Side-chain recognition of an Erythrobacter DUF3617 protein by a minibinder

The target was a DUF3617 family protein from Erythrobacter, possibly a single domain of it. Its site comprised several beta strands, a helical stretch and neighboring loops. None of the binders was made or assayed, so every structure and outcome here is a computed prediction.

Target sequence: MKKSIFALCLVALLTTAHGLTPTHAESTAGNLIELKSGTWKADIKLLNLASQTVVQTSEAKLCASDQITSFDQIEKVFLNKYLEAGCSLSDREFNSLNNVTILKAKMTCGALSGPISIASGNNDIKVGVEMSGDPGNGVVVGKDMKTNFDWQHVANEC

Starting binder, 63 residues with three helices: QAEFDEDTRRRLRRQLQRLLRRIERSGSADSEDADRIFFLAFILLFFGGKDALSLIEKVARSV

Predicted complex (target, then binder):
């Protein structure tokens, strides 16, 4: 059996994919972000990653009173209530590719933690959160679950 | 500076409260119920309020 040939191909593919990732690791400071004020609506989906299914959907709406021109403002508009509730972001990593700016970070909310991503396009903000943890009973909540927010700008007024 | 839709937040909170009351009356919750409770509580946390985080932890202890 030629197991070593198959393993060598996998290593080469991983190296090639690593080399194709965005090389722009620069902070979003000075990057052009121009997101409109007004009404934003989200389609929200809870995904079970193990079964590859949509468990539930919901909708949300918010009013952004000002134009959004930085990732600091994106966090304040779209994550502010998490931060006020005592959640925090750490390990921020910024990437920009083809007019899409992506923040990846770790979010921690008490006993819950996990990766968060925020992708800023021209008229949309996509937020993905995979929070899980053990609140003290030996029972892990949120395992294999991902929450996706697809925010779209829908009106210049609120 | 952002203002969230208070009607949406109230609607989500009512949905969570109804689900919790139903589980209390039936005395049981299945895995789908636990997932829905987590989803609603997590979405409420996204819109704010430290009481949503307490609800997530409370649900975890009761499942």
């Amino acid at each position: 059996m030629k197991k070593s040939i198959f393993a060598l191909c996998l290593v080469a593919l991983l190296t090639t994919a690593h080399g194709l990732t965005p090389t722009h690791a620069e902070s979003t400071a000075g990057n052009l972000i121009e997101l409109k004020s007004g009404t934003w609506k989200a389609d929200i989906k809870l995904l079970n990653l193990a079964s590859q299914t949509v468990v539930q959907t919901s909708e949300a709406k918010l009013c952004a009173s000002d134009q959004i021109t930085s990732f600091d403002q994106i966090e304040k508009v779209f994550l502010n209530k998490y931060l006020e509730a005592g959640c925090s972001l750490s390990d921020r990593e910024f990437n920009s590719l083809n007019n899409v700016t992506i923040l990846k970070a770790k979010m921690t909310c008490g006993a819950l933690s996990g990766p968060i991503s925020i992708a800023s396009g021209n008229n949309d903000i996509k937020v993905g959160v995979e929070m899980s943890g053990d609140p003290g009973n030996g029972v892990v909540v949120g395992k294999d679950m991902k929450t996706n927010f697809d925010w779209q700008h829908v009106a210049n007024e609120c | 500076q952002a203002e969230f839709d208070e009607d949406t937040r109230r609607r989500l909170r009512r949905q969570l409260q109804r689900l919790l009351r139903r589980i209390e009356r039936s005395g049981s919750a299945d895995s789908e119920d636990a997932d829905r409770i987590f989803f609603l509580a997590f979405i409420l946390l996204f819109f704010g309020g430290k009481d949503a985080l307490s609800l997530i932890e409370k649900v975890a202890r009761s499942v």

The starting binder, which had no reliable placement on the target, served as the first working design. The first replacement, L53V, shortened a side chain in its third helix. It was predicted to leave binding about as it was. The binder remained unplaced, and the replacement was dropped.

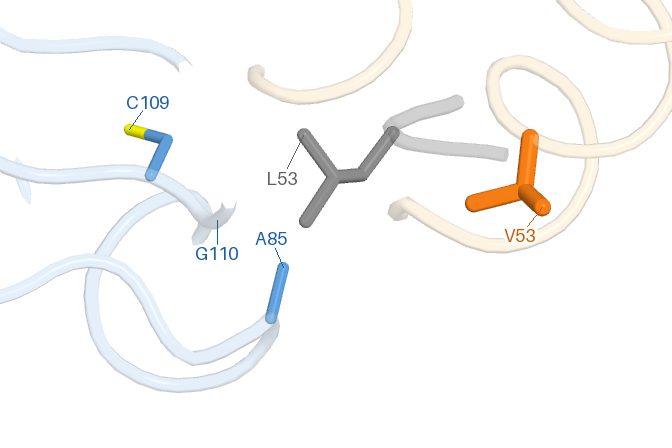
L53V near target Ala85, Cys109 and Gly110, with the old side chain gray, the new one orange and target residues blue. Each close-up shows one of several predicted models, with close polar atoms joined by dashes; the description keeps to bonds found in a majority of the models.

A2I and F47A enlarged a loop residue and removed a ring from the second helix, neither with known partners. Modelled engagement fell below that of the working design. With the pose still uncertain, no contact explained the decline.

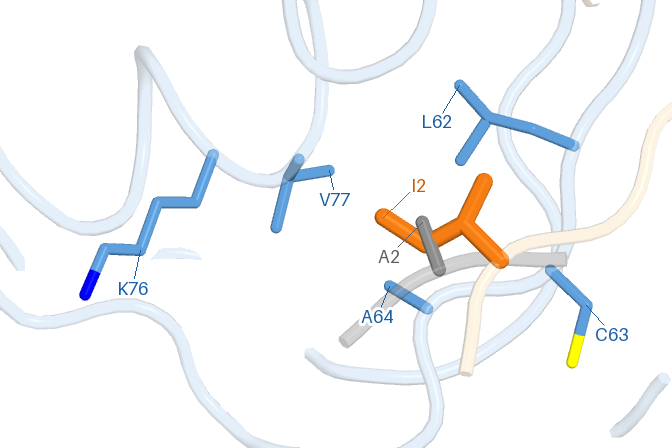
A2I near target Leu62, Cys63 and Val77.

A2Q and I43A added a polar group to that loop and trimmed the second helix, again without known partners. The pair appeared to impair predicted binding, and no dependable pose emerged to show why.

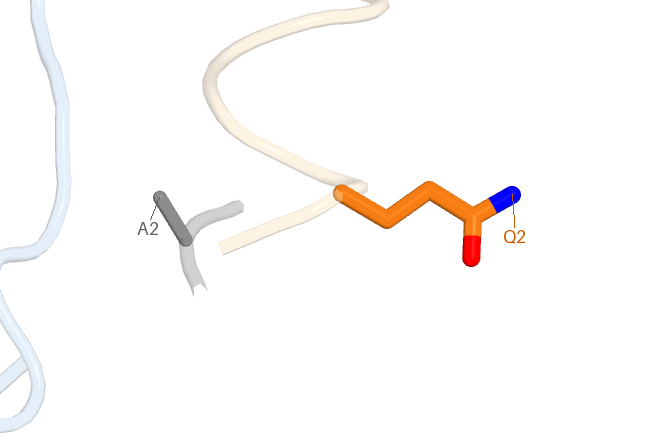
A2Q, with the old binder overlaid on the new pose and no target residue close enough to draw.

A2S and E3R introduced a hydroxyl and reversed a charge in the still unplaced binder. Binding was expected to stay much the same, and the pose remained unresolved.

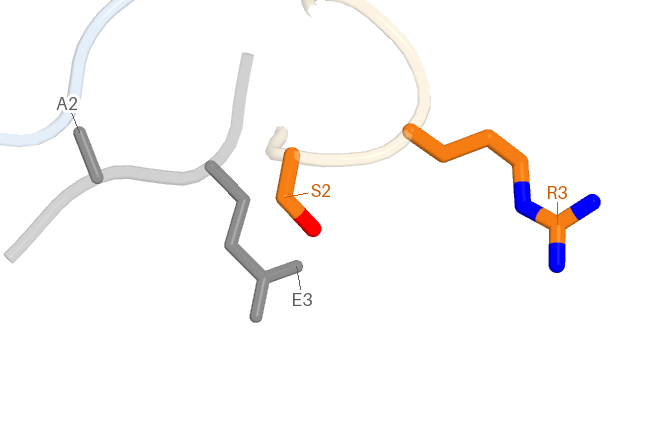
A2S and E3R, with the old binder overlaid on the new pose and no target residue close enough to draw.

L45V and F46Y altered neighbors in the second helix whose partners were likewise unknown. Computed engagement was comparable to that of the working design. No interface was established, and the starting sequence stayed.

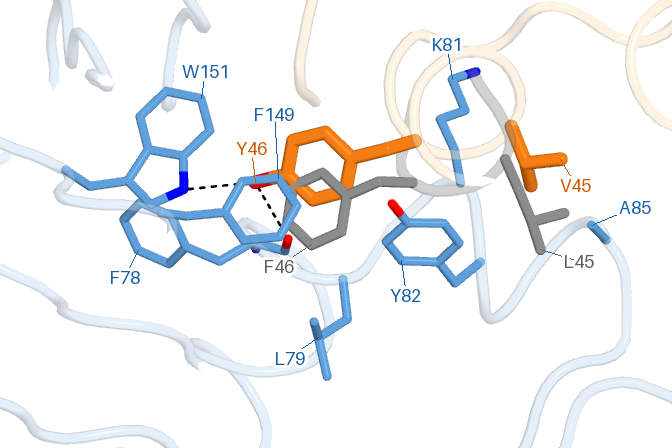
L45V and F46Y near target Phe78, Tyr82 and Trp151.

D35M and I56M put methionine in the second and third helices, where neither old residue had an assignable contact. They appeared to improve predicted binding greatly, giving a new working design with a defined pose. Met35 lay against target Asn48 and Met145, while Met56 only grazed target Leu10 and Leu14. Exchanging a carboxylate, which is costly to bury, for a flexible nonpolar chain plausibly helped, although neither replacement was tried alone.

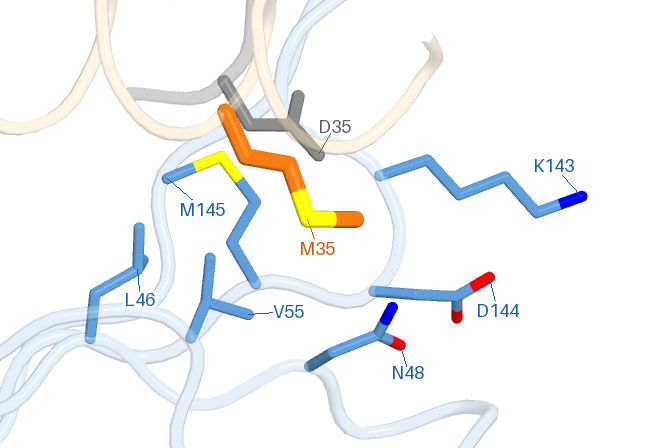
D35M near target Leu46, Asn48 and Met145, with the old binder overlaid on the new pose.

I37D replaced an isoleucine that rested against target Phe6. It was predicted to weaken binding severely. The defined pose vanished, probably because a charged group suited neither that aromatic neighbor nor the helix's nonpolar surface.

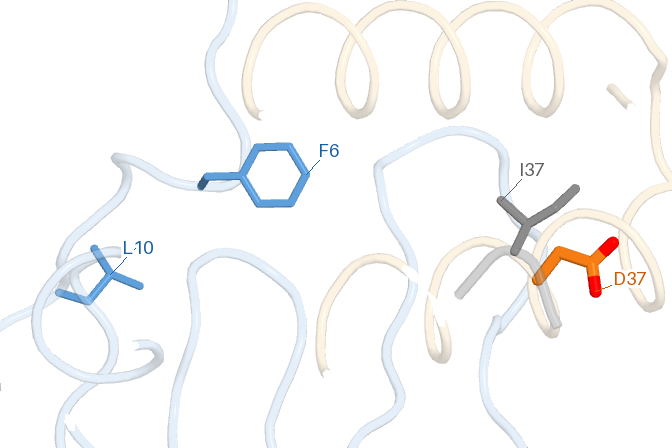
I37D near target Phe6 and Leu10.

M35L and F47A changed the methionine beside target Asn48 and Met145 and a ring touching target Asn80, Phe149 and Trp151. Modelled engagement dropped far below that of the working design. In a shifted pose, Leu35 retained only target Met145, and Ala47 merely brushed target Lys81. Lost aromatic packing or the shorter reach of leucine could have been responsible.

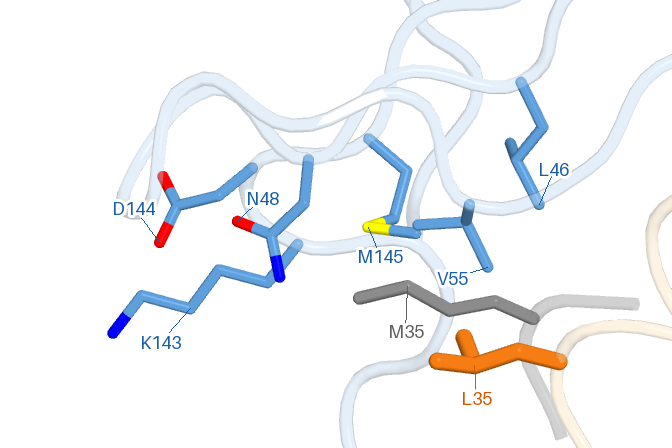
M35L near target Leu46, Asn48 and Met145.

A29Y and M35T changed the same methionine and a loop alanine that touched target Met1 and shared a backbone hydrogen bond with it. They appeared to impair predicted binding greatly. The pose moved, Tyr29 found no lasting partner, and Thr35, like leucine, kept target Met145 but lost Asn48. This suggested that length mattered at position 35, without isolating the effect.

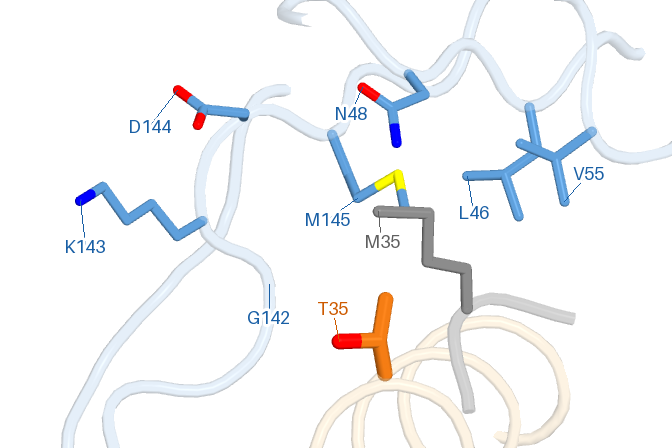
M35T near target Asn48, Val55 and Met145.

Q1E and A29E placed acids at Gln1, whose backbone hydrogen-bonded to target Ser65, and at the alanine beside target Met1. The pair was expected to weaken binding sharply. Glu1 preserved its bonds, but Glu29 lost the Met1 contact as the binder shifted. Both larger residues at position 29 had now lost that contact, hinting that this pose favored a small one.

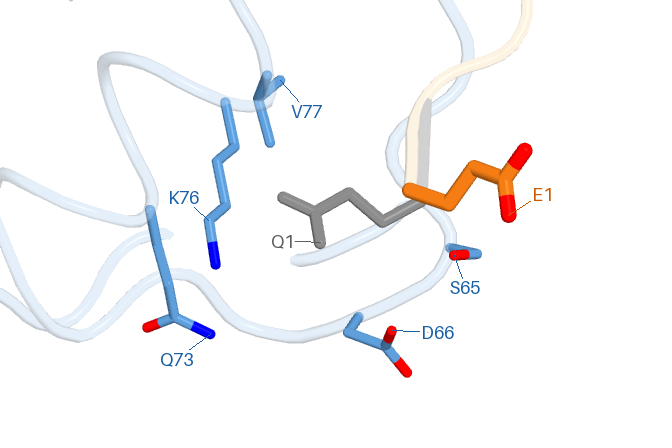
Q1E near target Ser65, Asp66 and Lys76.

F46L replaced a ring that touched target Leu79, Tyr82 and Met107, at a residue whose backbone bonded to target Lys81. Computed engagement improved, and this became the working design. Leu46 itself kept only target Tyr82, but the binder resettled: its Glu32 hydrogen-bonded to target Asn48, its Phe38 met target Val141, and its Phe39 met target Lys45. The smaller side chain probably let the rest of the helix seat better, outweighing the contacts given up.

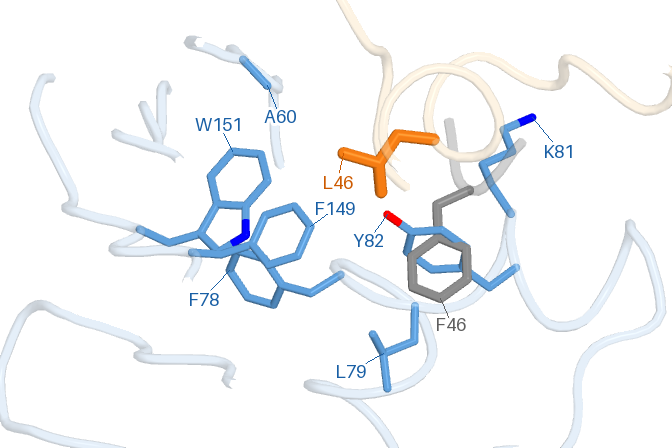
F46L near target Tyr82, Phe149 and Trp151.

F4I and G48Y replaced a ring lying against target Leu62 and Trp151 and a loop glycine that skimmed target Lys81. They appeared to impair predicted binding. The pose shifted, Ile4 retained only target Leu62, and Tyr48 made no persistent contact. Isoleucine may have covered too little surface, or tyrosine may have strained a turn suited to glycine.

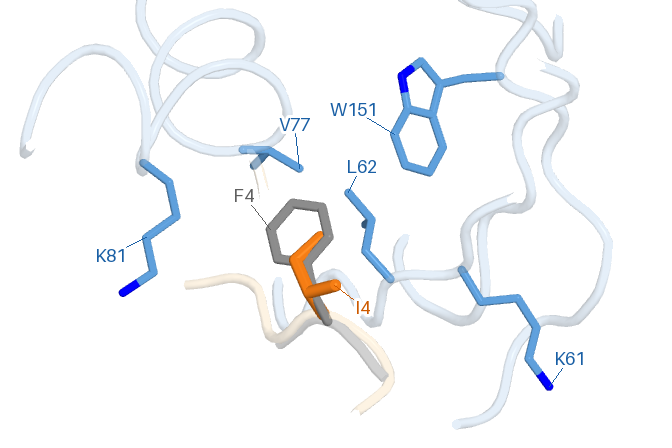
F4I near target Leu62, Val77 and Trp151.

A60V and V63A changed an alanine in faint contact with target Leu112, Pro135, Val139 and Val141, and a terminal valine with no regular partner. They were predicted to strengthen binding and entered the working design. Val60 nestled against target Ala111, Leu112, Gly133 and Pro135, while the Ala63 backbone hydrogen-bonded to target Asn137. Valine likely filled a hollow that alanine had left open, though either replacement could have contributed.

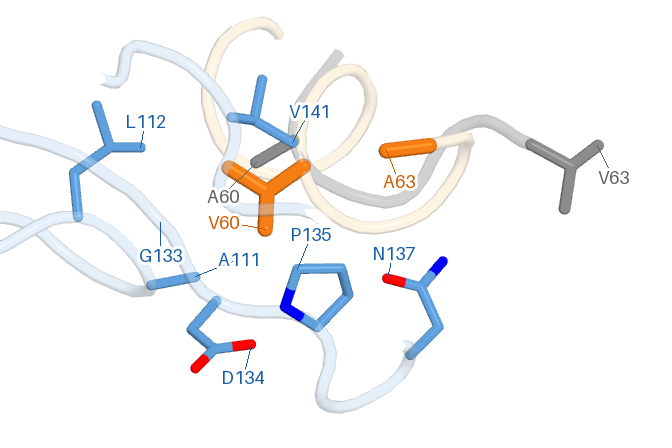
A60V and V63A near target Leu112, Pro135 and Asn137.

I43V and L45G shortened an isoleucine touching target Ile44 and Phe149 and removed a leucine side chain from against target Tyr82. Modelled engagement was greatly reduced. The binder shifted, and Val43 kept its partners, but Gly45 only glanced off target Lys81, Tyr82 and Ala85. Glycine was the likelier cause, since it both sacrificed packing and tends to destabilize helices.

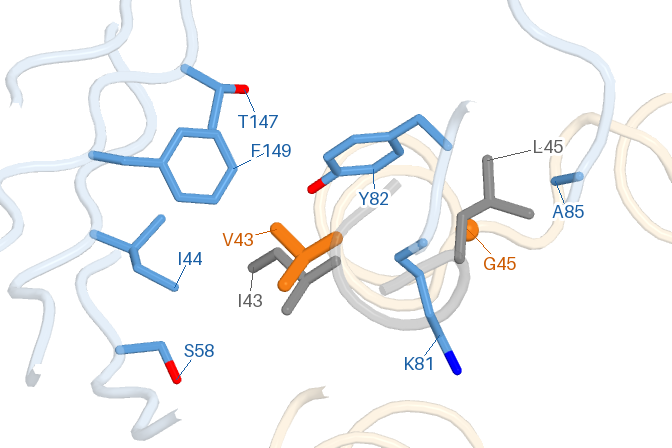
I43V and L45G near target Ile44, Tyr82 and Phe149.

A2G and R36S replaced residues resting on target Val77 and Val55, respectively. They appeared to impair predicted binding severely. Gly2 only brushed target Cys63 and Val77, and Ser36 only grazed target Gln56. Binder Glu32 also lost its bond to target Asn48, and binder Met35 left target Leu46. The long arginine may have supported this whole patch, although the glycine's share was unknown.

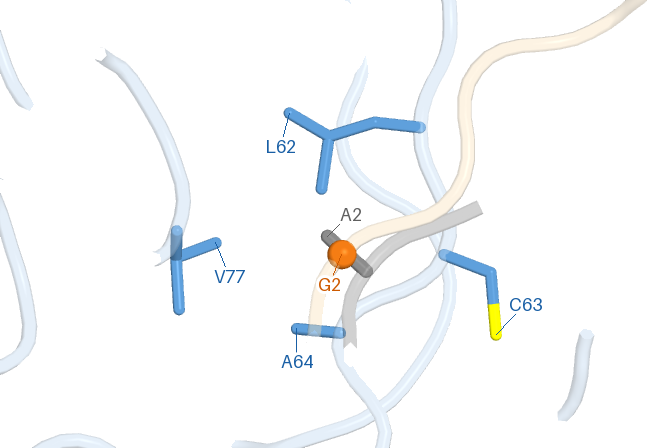
A2G near target Leu62, Cys63 and Val77.

Q1N shortened a residue whose backbone hydrogen-bonded to target Ser65. Binding was expected to remain about the same, and glutamine stayed. Asn1 kept the bond, which presumably depended little on the side chain.

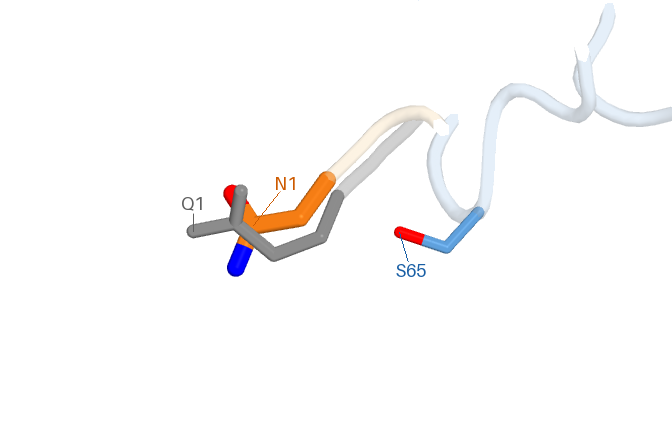
Q1N near target Ser65.

A2K and R9Q replaced the alanine touching target Val77 and an arginine in the first helix that had no consistent partner. Computed engagement improved, and both joined the working design. Neither new residue held a contact, so direct interactions did not explain the gain, though binder Phe4 now met target Lys61 and binder Leu53 met target Ala85. The Val77 contact seemed dispensable, pointing back to R36S as the likelier cause of the earlier decline.

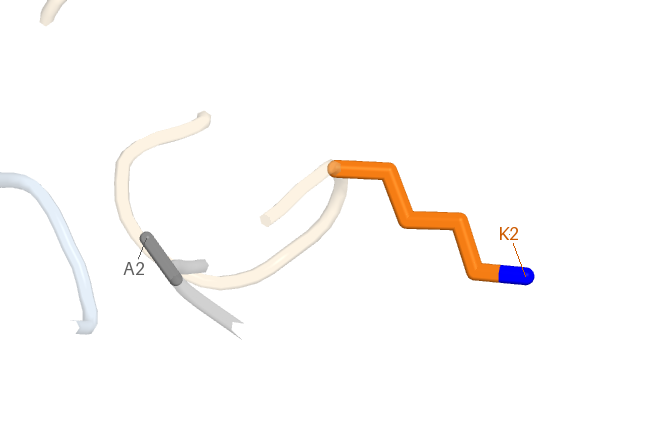
A2K, with the old binder overlaid on the new pose and no target residue close enough to draw.

This design was the best overall, with a confidently modelled interface and far better predicted binding than the start. It carried A2K, R9Q, D35M, F46L, I56M, A60V and V63A.

Final binder: QKEFDEDTQRRLRRQLQRLLRRIERSGSADSEDAMRIFFLAFILLLFGGKDALSLMEKVVRSA

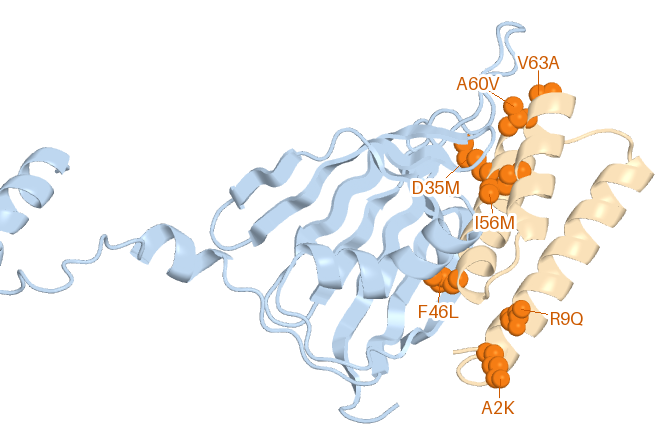
The final complex, with the target pale blue, the binder pale orange and side chains differing from the start as orange spheres.

The predictions favored a largely nonpolar second helix as the core of the interface. It presented a long, flexible Met35 to target Leu46, Asn48 and Met145, and leucines at 45 and 46 to target Tyr82, with leucine preferred to phenylalanine at 46. Its Phe38, Phe39, Phe42 and Ile43 covered a surface including target Ile44, Met107, Val141 and Phe149, although the three rings were never varied. At the edge, binder Glu32 hydrogen-bonded to target Asn48, and binder Arg36 lay along target Val55. Farther out, the favored binder had aromatic Phe4 against target Leu62, and Met56 and a compact Val60 against target Leu112.

The predictions argued against an acid at binder position 37. Less certainly, because the replacements came in pairs, they disfavored shorter side chains at 35, 36, 43 and 47, glycine at 45, bulk at 29 or 48, and loss of the ring at 4.